Side-chain substitutions in a minibinder against an ArpU family transcriptional regulator

The surface covered by the binder was a largely helical patch of an ArpU family phage transcriptional regulator from Bacillota. It combined exposed acidic side chains with nonpolar ones, including an isoleucine, a proline and a methionine. All structures and effects on binding described here were computed, and are presumably sensible estimates rather than measurements.

The target sequence was: MDDIQKKVKSKKIFLKRYRKNNACILRLKNKLYVTESRLKNPKSPSYSSMPKGNPITTEDIIADKYDLENRIEKLTKKGERIKCEIINQIDMIDDPRYCEILESYFIDCLDMDTIADEMGYGKRHVYKLYSEAITRLVIYDSKMPVN

The starting design, a 74-residue minibinder, was: MSEEELVKYRKEAFKLGMKNRPNATPELLKAYRHLMKIIRKLKKGGLSPEERAELVEKAKESFAEFLEEVKKVQ

Predicted structure:
């Protein structure tokens, strides 16, 4: 991988941090929804011979819920810091087309088809501008958390 | 002002800025950049309630100034 490709890859890794953090939050929120549903439909008492084992208790479900809530809160706070870092770098770019694409994709978390429709550009043109915008991003190696 | 409203400001300003780009004056471009910096500062957060309220008013004023510059070139 040549130096230009390494720089582009590093810039994409830096920019993707917010989207990746949000994807993690979404996965935890989905697990939390399932866990909360289990609390609404507690197991009926069983008087039949149940196999000996360790059934999931209401207390186990409550503990799982609190763990998920804590993990979501921690990631939400991390996400706000990541968002601020990315916006700071986007703000240094002087071309409004590049800023709009990077912010829409990496901060607003829109897909490229939506961005193209909203900007009034063709899909191939948006991808070209996206590639150019990434090359214009300035990231200092000593501050990059990718390592 | 909500984060959703800030995004609406940004997108509306972008559309108007690009639509009028061929006839844009230096004043229009300066107003656009000023507005974008204010919106991004609000989006980053980290402001006291008083600082945020003051910056929200500046964003509204900057948006109005941007619209006036757009009207001059339409």
């Amino acid at each position: 991988m040549d130096d230009i490709q390494k720089k582009v890859k590093s810039k994409k890794i830096f920019l993707k941090r917010y989207r990746k953090n949000n994807a993690c939050i979404l996965r935890l929120k989905n697990k939390l929804y399932v866990t909360e549903s289990r609390l609404k439909n507690p197991k009926s008492p069983s008087y039949s011979s149940m196999p000996k084992g360790n059934p999931i208790t209401t207390e186990d479900i409550i503990a799982d819920k609190y763990d998920l809530e804590n993990r979501i809160e921690k990631l939400t706070k991390k996400g706000e810091r990541i968002k601020c870092e990315i916006i700071n770098q986007i703000d240094m770019i002087d071309d409004p087309r590049y800023c709009e694409i990077l912010e829409s994709y990496f901060i607003d978390c829109l897909d490229m088809d939506t961005i193209a429709d909203e900007m009034g550009y063709g899909k191939r043109h948006v991808y070209k501008l996206y590639s150019e915008a990434i090359t214009r991003l300035v990231i200092y190696d000593s501050k990059m958390p990718v390592n | 002002m909500s984060e959703e409203e800030l995004v609406k400001y940004r997108k509306e300003a972008f559309k108007l800025g690009m639509k009028n780009r061929p006839n844009a004056t230096p004043e229009l471009l300066k107003a656009y950049r000023h507005l974008m910096k204010i919106i991004r500062k609000l989006k980053k957060g980290g402001l006291s309630p008083e600082e945020r309220a003051e910056l929200v008013e500046k964003a509204k004023e900057s948006f109005a100034e941007f619209l006036e510059e757009v009207k001059k070139v339409q």

In the binder's first helix, Arg10 and Lys11 faced acidic target residues, Glu3 paired with target Lys83, and Phe14 and Met18 rested on target Pro96. In its second helix, Tyr32 also met Pro96, while Arg40, Lys43 and Lys44 gathered around target Ile87. Each mutant was made from, and compared with, the best design so far, termed the parent. All substitutions were in the binder.

Changing Arg10 to Glu gave a far poorer predicted binder. The arginine had formed salt bridges with target Glu100, Glu103 and Asp108 and a hydrogen bond to Ser104, whereas the mutant could not be placed reliably on the target. A carboxylate among these acids would probably be repelled.

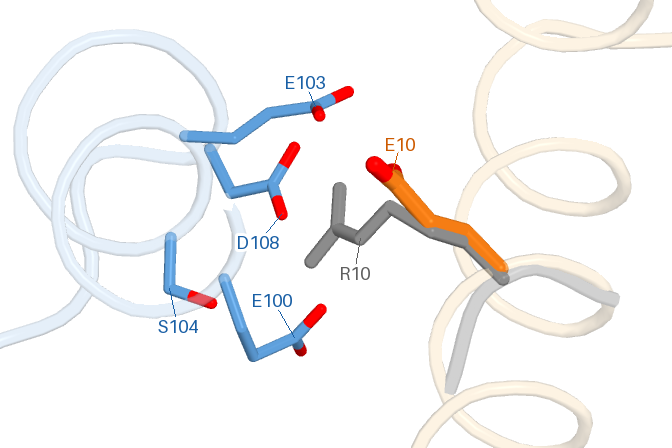
Arg10 to Glu, overlaid on the parent's pose, with the old side chain in gray, the new one in orange and target Glu100, Glu103, Ser104 and Asp108 in blue. Only one of the repeated predictions is pictured each time, with dashes for its possible hydrogen bonds; the discussion ignores those that don't recur across predictions.

Phe14 to Lys, in the first helix, was predicted to be tolerated. The ring had lain against target Pro96, Arg97, Glu100 and Met119. The lysine instead formed salt bridges with Glu100 and Glu118, and the binder sat differently. Charge pairing may have offset the lost packing, but without a gain Phe14 was kept.

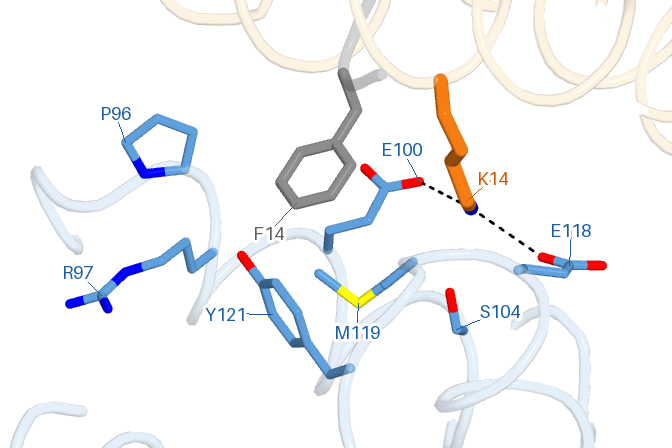
Phe14 to Lys, with target Pro96, Arg97, Glu100, Glu118 and Met119 among the residues drawn.

With Lys44 to Asn, in the second helix, predicted binding was much weaker. The lysine had packed against target Cys84 and Ile87 and hydrogen-bonded to Asn88; the mutant had no dependable pose. Asparagine, short, polar and unfavorable in helices, may have suited this partly nonpolar site poorly.

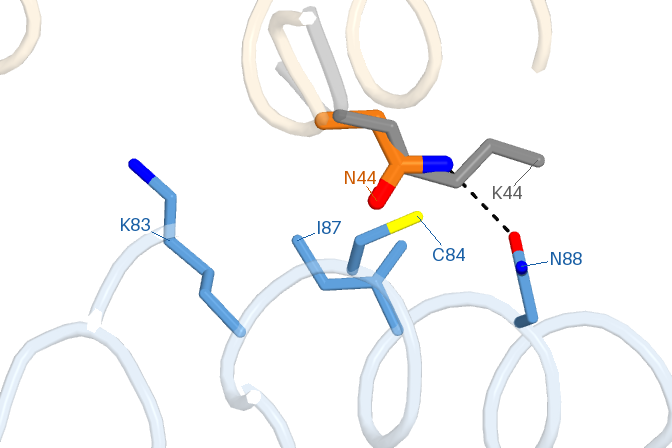
Lys44 to Asn beside target Lys83, Cys84, Ile87 and Asn88.

Combining Lys43 to Tyr with Lys44 to Arg was predicted to be severely damaging. Lys43 had formed salt bridges with target Glu103 and Asp108, which tyrosine cannot make. That loss could explain why no convincing complex emerged, although the substitutions were not separated.

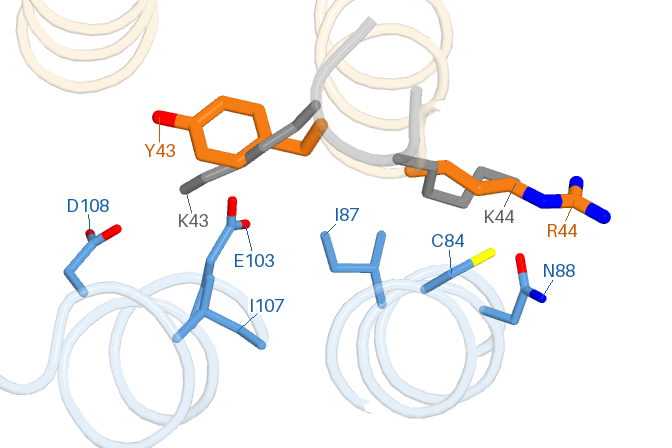
Lys43 to Tyr and Lys44 to Arg, overlaid on the parent's pose, with target Cys84, Ile87, Asn88, Glu103, Ile107 and Asp108.

When Arg10 was changed to Tyr, the modelled interaction became far weaker, and the binder's placement was uncertain. Tyrosine can donate a hydrogen bond, but it offers the target's acidic cluster no positive charge, which suggested that hydrogen bonding alone was insufficient.

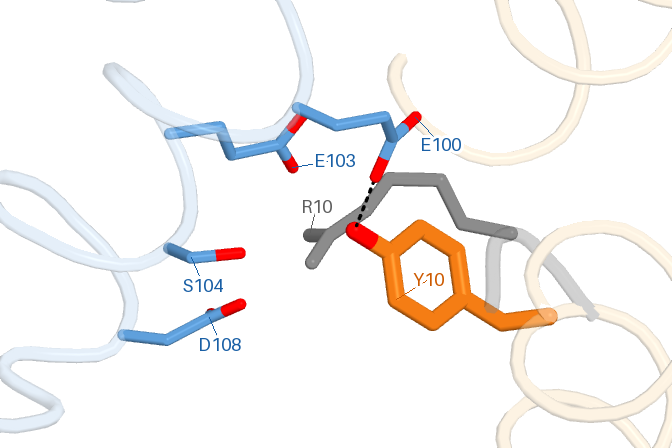
Arg10 to Tyr with target Glu100, Glu103, Ser104 and Asp108.

The mutant carrying Val7 to Lys and Lys44 to Tyr was a much poorer predicted binder. Val7, in the first helix, had only grazed target Asp108. A rigid ring might have fitted badly where Lys44 had lain along target Cys84 and Ile87, but with no trustworthy pose and both changes made together, the cause remained open.

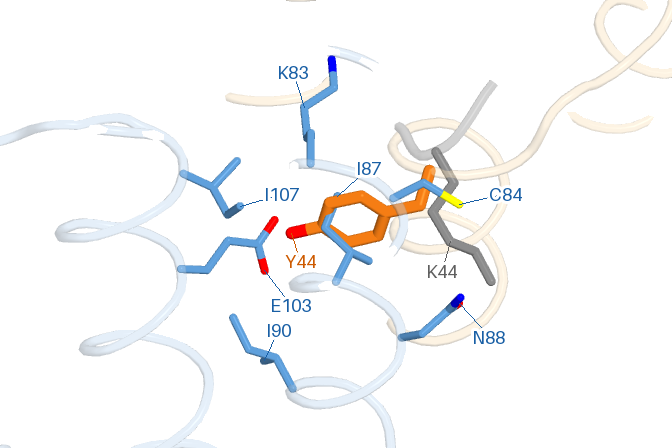
Lys44 to Tyr, overlaid on the parent's pose, with target residues including Cys84, Ile87 and Asn88.

Glu3 to Arg together with Phe14 to Leu greatly weakened predicted binding. The former replaced the salt-bridge partner of target Lys83 with a like charge, and the latter reduced the side chain that had covered target Pro96 and Met119. Either or both could have left the complex poorly defined.

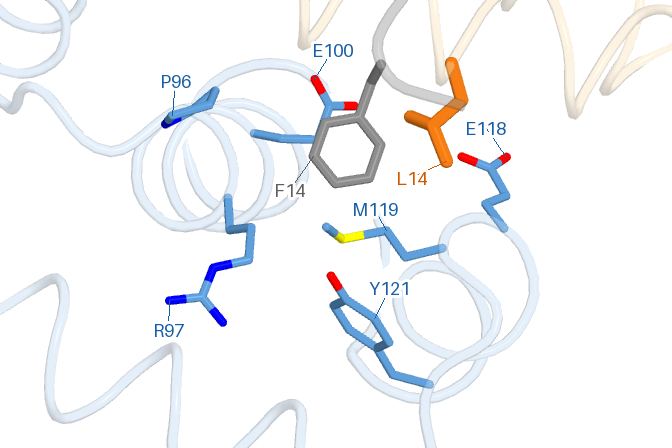
Phe14 to Leu with target Pro96, Arg97, Glu100, Glu118, Met119 and Tyr121.

Arg10 to Leu was predicted to be highly damaging, and no reliable arrangement of the chains was found. Acidic, aromatic and aliphatic replacements had now fared alike, pointing to their shared loss of arginine's salt bridges to the target.

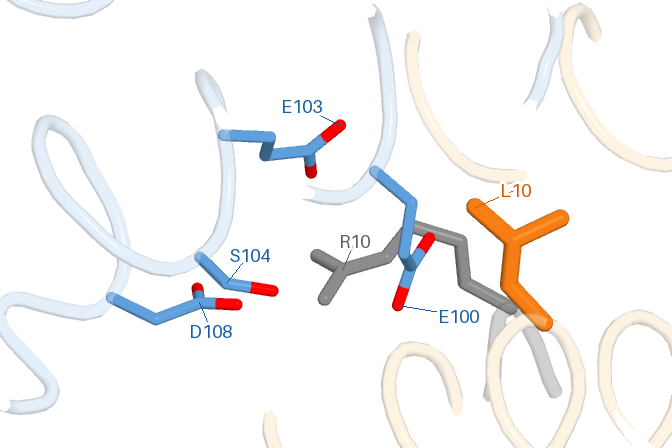
Arg10 to Leu with target Glu100, Glu103, Ser104 and Asp108.

Predicted binding was far weaker after changing Lys43 to Glu. The lysine had lain on target Ile87 while pairing with Glu103 and Asp108, and the mutant found no settled position. Reversing the charge presumably turned attraction into repulsion.

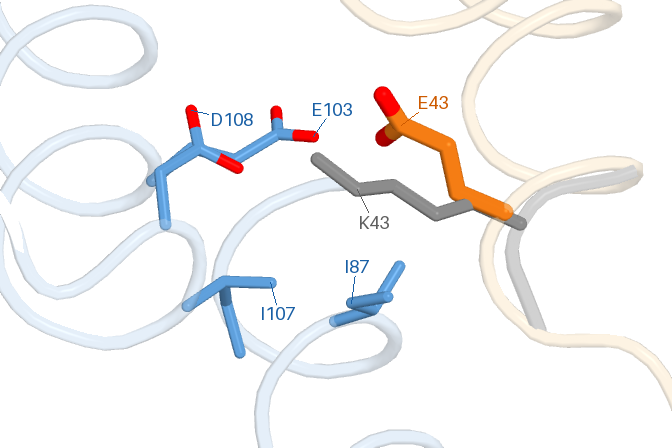
Lys43 to Glu, overlaid on the parent's pose, with target Ile87, Glu103, Ile107 and Asp108.

Glu4 to Ala, early in the first helix, gave a better predicted binder, which replaced the starting design as parent. Neither side chain touched the target consistently, and the only new contact brought binder Arg21 near the similarly charged target Arg97, so the contacts did not explain the gain. Removing negative charge opposite an acidic surface may have helped.

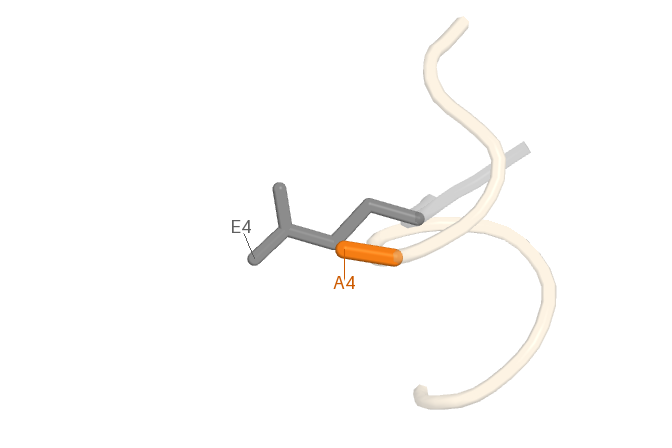
Glu4 to Ala, with no target residue near enough to be drawn.

With Lys11 to His and Arg40 to Tyr, the modelled interaction became much weaker. In the parent, Lys11 had formed salt bridges with target Glu100 and Glu118, and Arg40 with target Asp91 and Glu103. The mutant could not be positioned with confidence, perhaps because both helices lost positive charge, though their separate contributions were unknown.

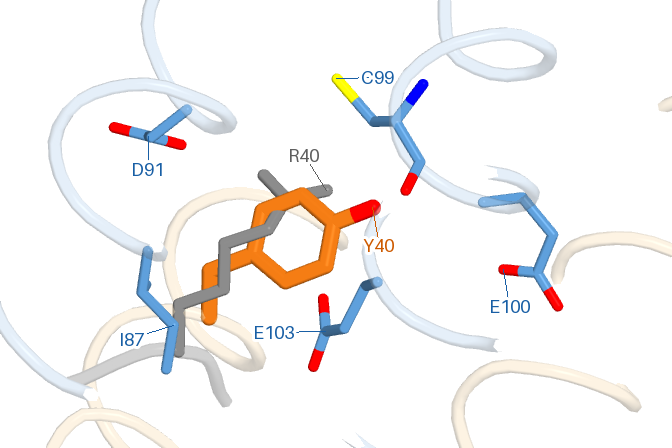
Arg40 to Tyr with target Ile87, Asp91, Cys99, Glu100 and Glu103.

Lys43 to Arg was predicted to be advantageous and was carried forward. Arginine kept the salt bridges to target Glu103 and Asp108, but lost the lysine's packing on Ile87 and Ile107 and a backbone hydrogen bond with target Lys83, whose positive charge now lay close. These changes did not themselves explain the gain; the broad guanidinium group may have engaged the carboxylates more favorably.

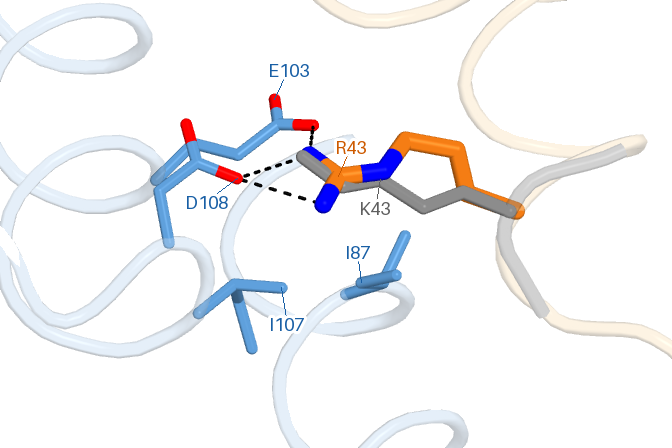
Lys43 to Arg with target Ile87, Glu103, Ile107 and Asp108.

Pairing Glu12 to Val with Lys44 to Arg left predicted binding about the same, and neither was retained. Position 12, in the first helix, made no lasting target contact with either side chain. Arg44 preserved the lysine's contacts and added packing on target Asn88 and a salt bridge to Asp91, with no net benefit to the pair.

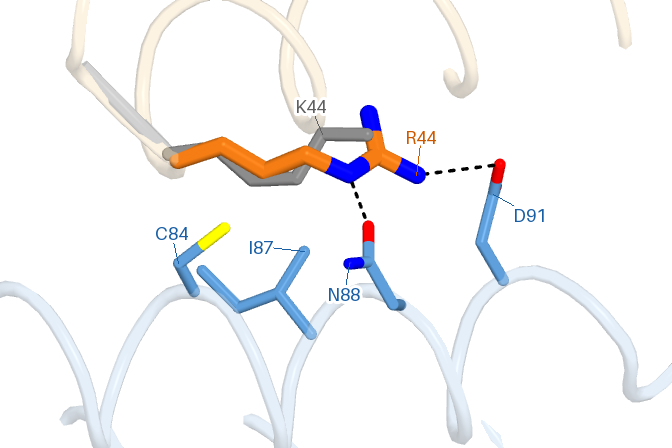
Lys44 to Arg with target Cys84, Ile87, Asn88 and Asp91.

Gly17 to Phe with Lys44 to Ala made the modelled interaction stronger, and this mutant became the parent. In the first helix, Phe17 reached target Pro96, where glycine had made no stable contact. Ala44 still touched target Cys84 and Ile87 but gave up the hydrogen bond to Asn88. Elsewhere, binder Val7 left target Asp108, and binder Lys11 lost its salt bridge to Glu100 and its packing on Glu118. The new aromatic packing plausibly outweighed these losses, but neither substitution was tested alone.

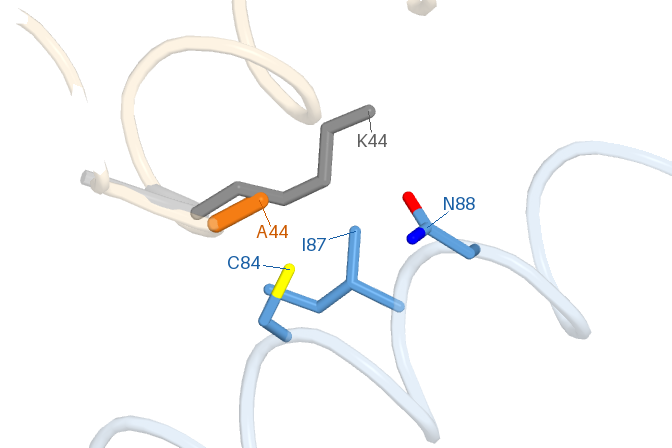
Lys44 to Ala with target Cys84, Ile87 and Asn88.

Ala44 to Arg was predicted to be neutral, so alanine stayed. Arginine added a hydrogen bond to target Asn88 and a salt bridge to Asp91, while binder Arg21 approached target Arg97. Similar outcomes for such different side chains suggested that their shared packing on Cys84 and Ile87 sufficed.

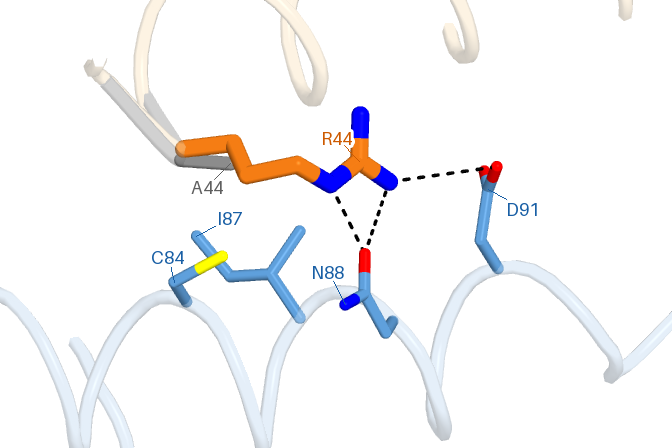
Ala44 to Arg with target Cys84, Ile87, Asn88 and Asp91.

The mutant with Arg40 to Val and Arg43 to Lys was a poorer predicted binder. Valine still rested on target Ile87 and Asp91 but lacked the salt bridge to Asp91, while Lys43 maintained those to target Glu103 and Asp108. Binder Lys37 lost its hydrogen bond to the Asp91 backbone and Ala44 parted from Ile87, although binder Val7 and Lys11 regained contacts. Because the change at position 43 undid an earlier gain, the decline could not be assigned to valine alone.

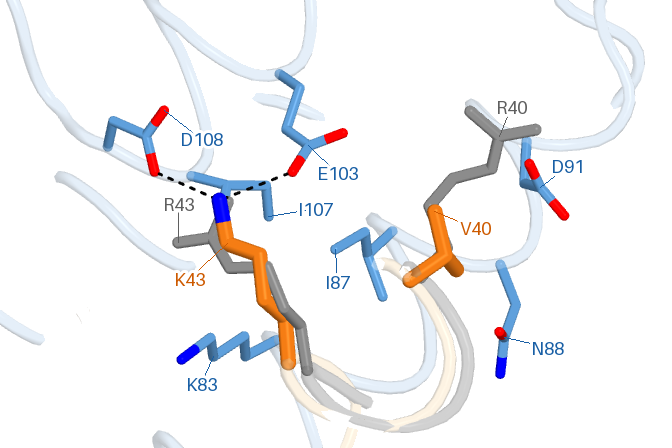
Arg40 to Val and Arg43 to Lys, with target residues including Lys83, Ile87, Asp91, Glu103 and Asp108.

Met18 to Ile was predicted to be tolerated, and the parent was unchanged. Methionine had by then come to lie against target Arg97, whereas isoleucine only brushed Arg97 and Tyr121, suggesting that close packing here contributed little.

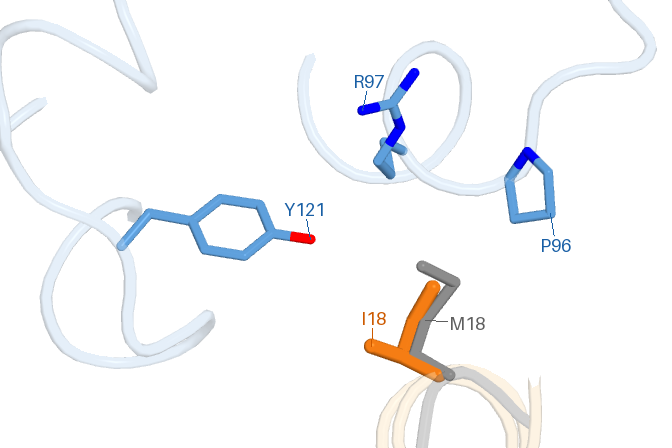
Met18 to Ile with target Pro96, Arg97 and Tyr121.

The best design overall carried Glu4 to Ala, Gly17 to Phe, Lys43 to Arg and Lys44 to Ala. It was a far better predicted binder than the starting design, with a confidently modelled interface.

Its sequence was: MSEAELVKYRKEAFKLFMKNRPNATPELLKAYRHLMKIIRKLRAGGLSPEERAELVEKAKESFAEFLEEVKKVQ

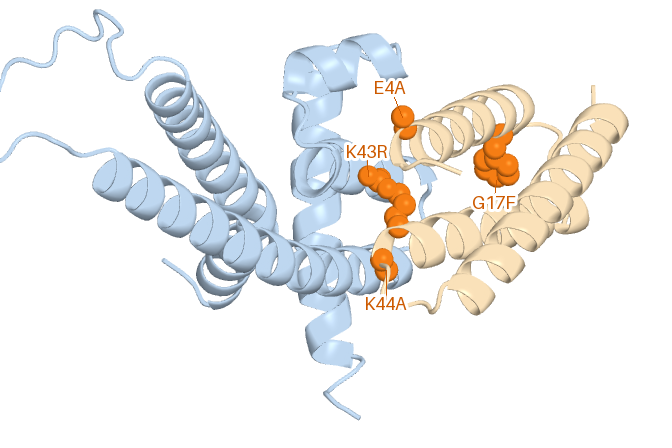
The final complex, with the target in pale blue, the binder in pale orange and side chains differing from the start as orange spheres.

Taken together, the predictions favored positive charge facing the target's acids. Binder Arg10, against Glu100, Glu103 and Asp108, accepted none of the replacements tried, and binder position 43, against Glu103 and Asp108, preferred arginine to lysine. Binder Lys11 paired with target Glu118, Lys37 and Arg40 with target Asp91, and Glu3 with target Lys83, though none of these was tested alone. Beside this charged network, the favored design covered target Pro96 with the rings of Phe14, Phe17 and Tyr32, although lysine at position 14 was accommodated in another pose. Helix-compatible alanine or arginine suited binder position 44 over target Cys84 and Ile87, and alanine was preferred to glutamate at position 4. The predictions argued against neutral or acidic residues at binder position 10, an acid at 43 and asparagine at 44, and, less certainly because they came only in combinations, against tyrosine at 40, 43 or 44.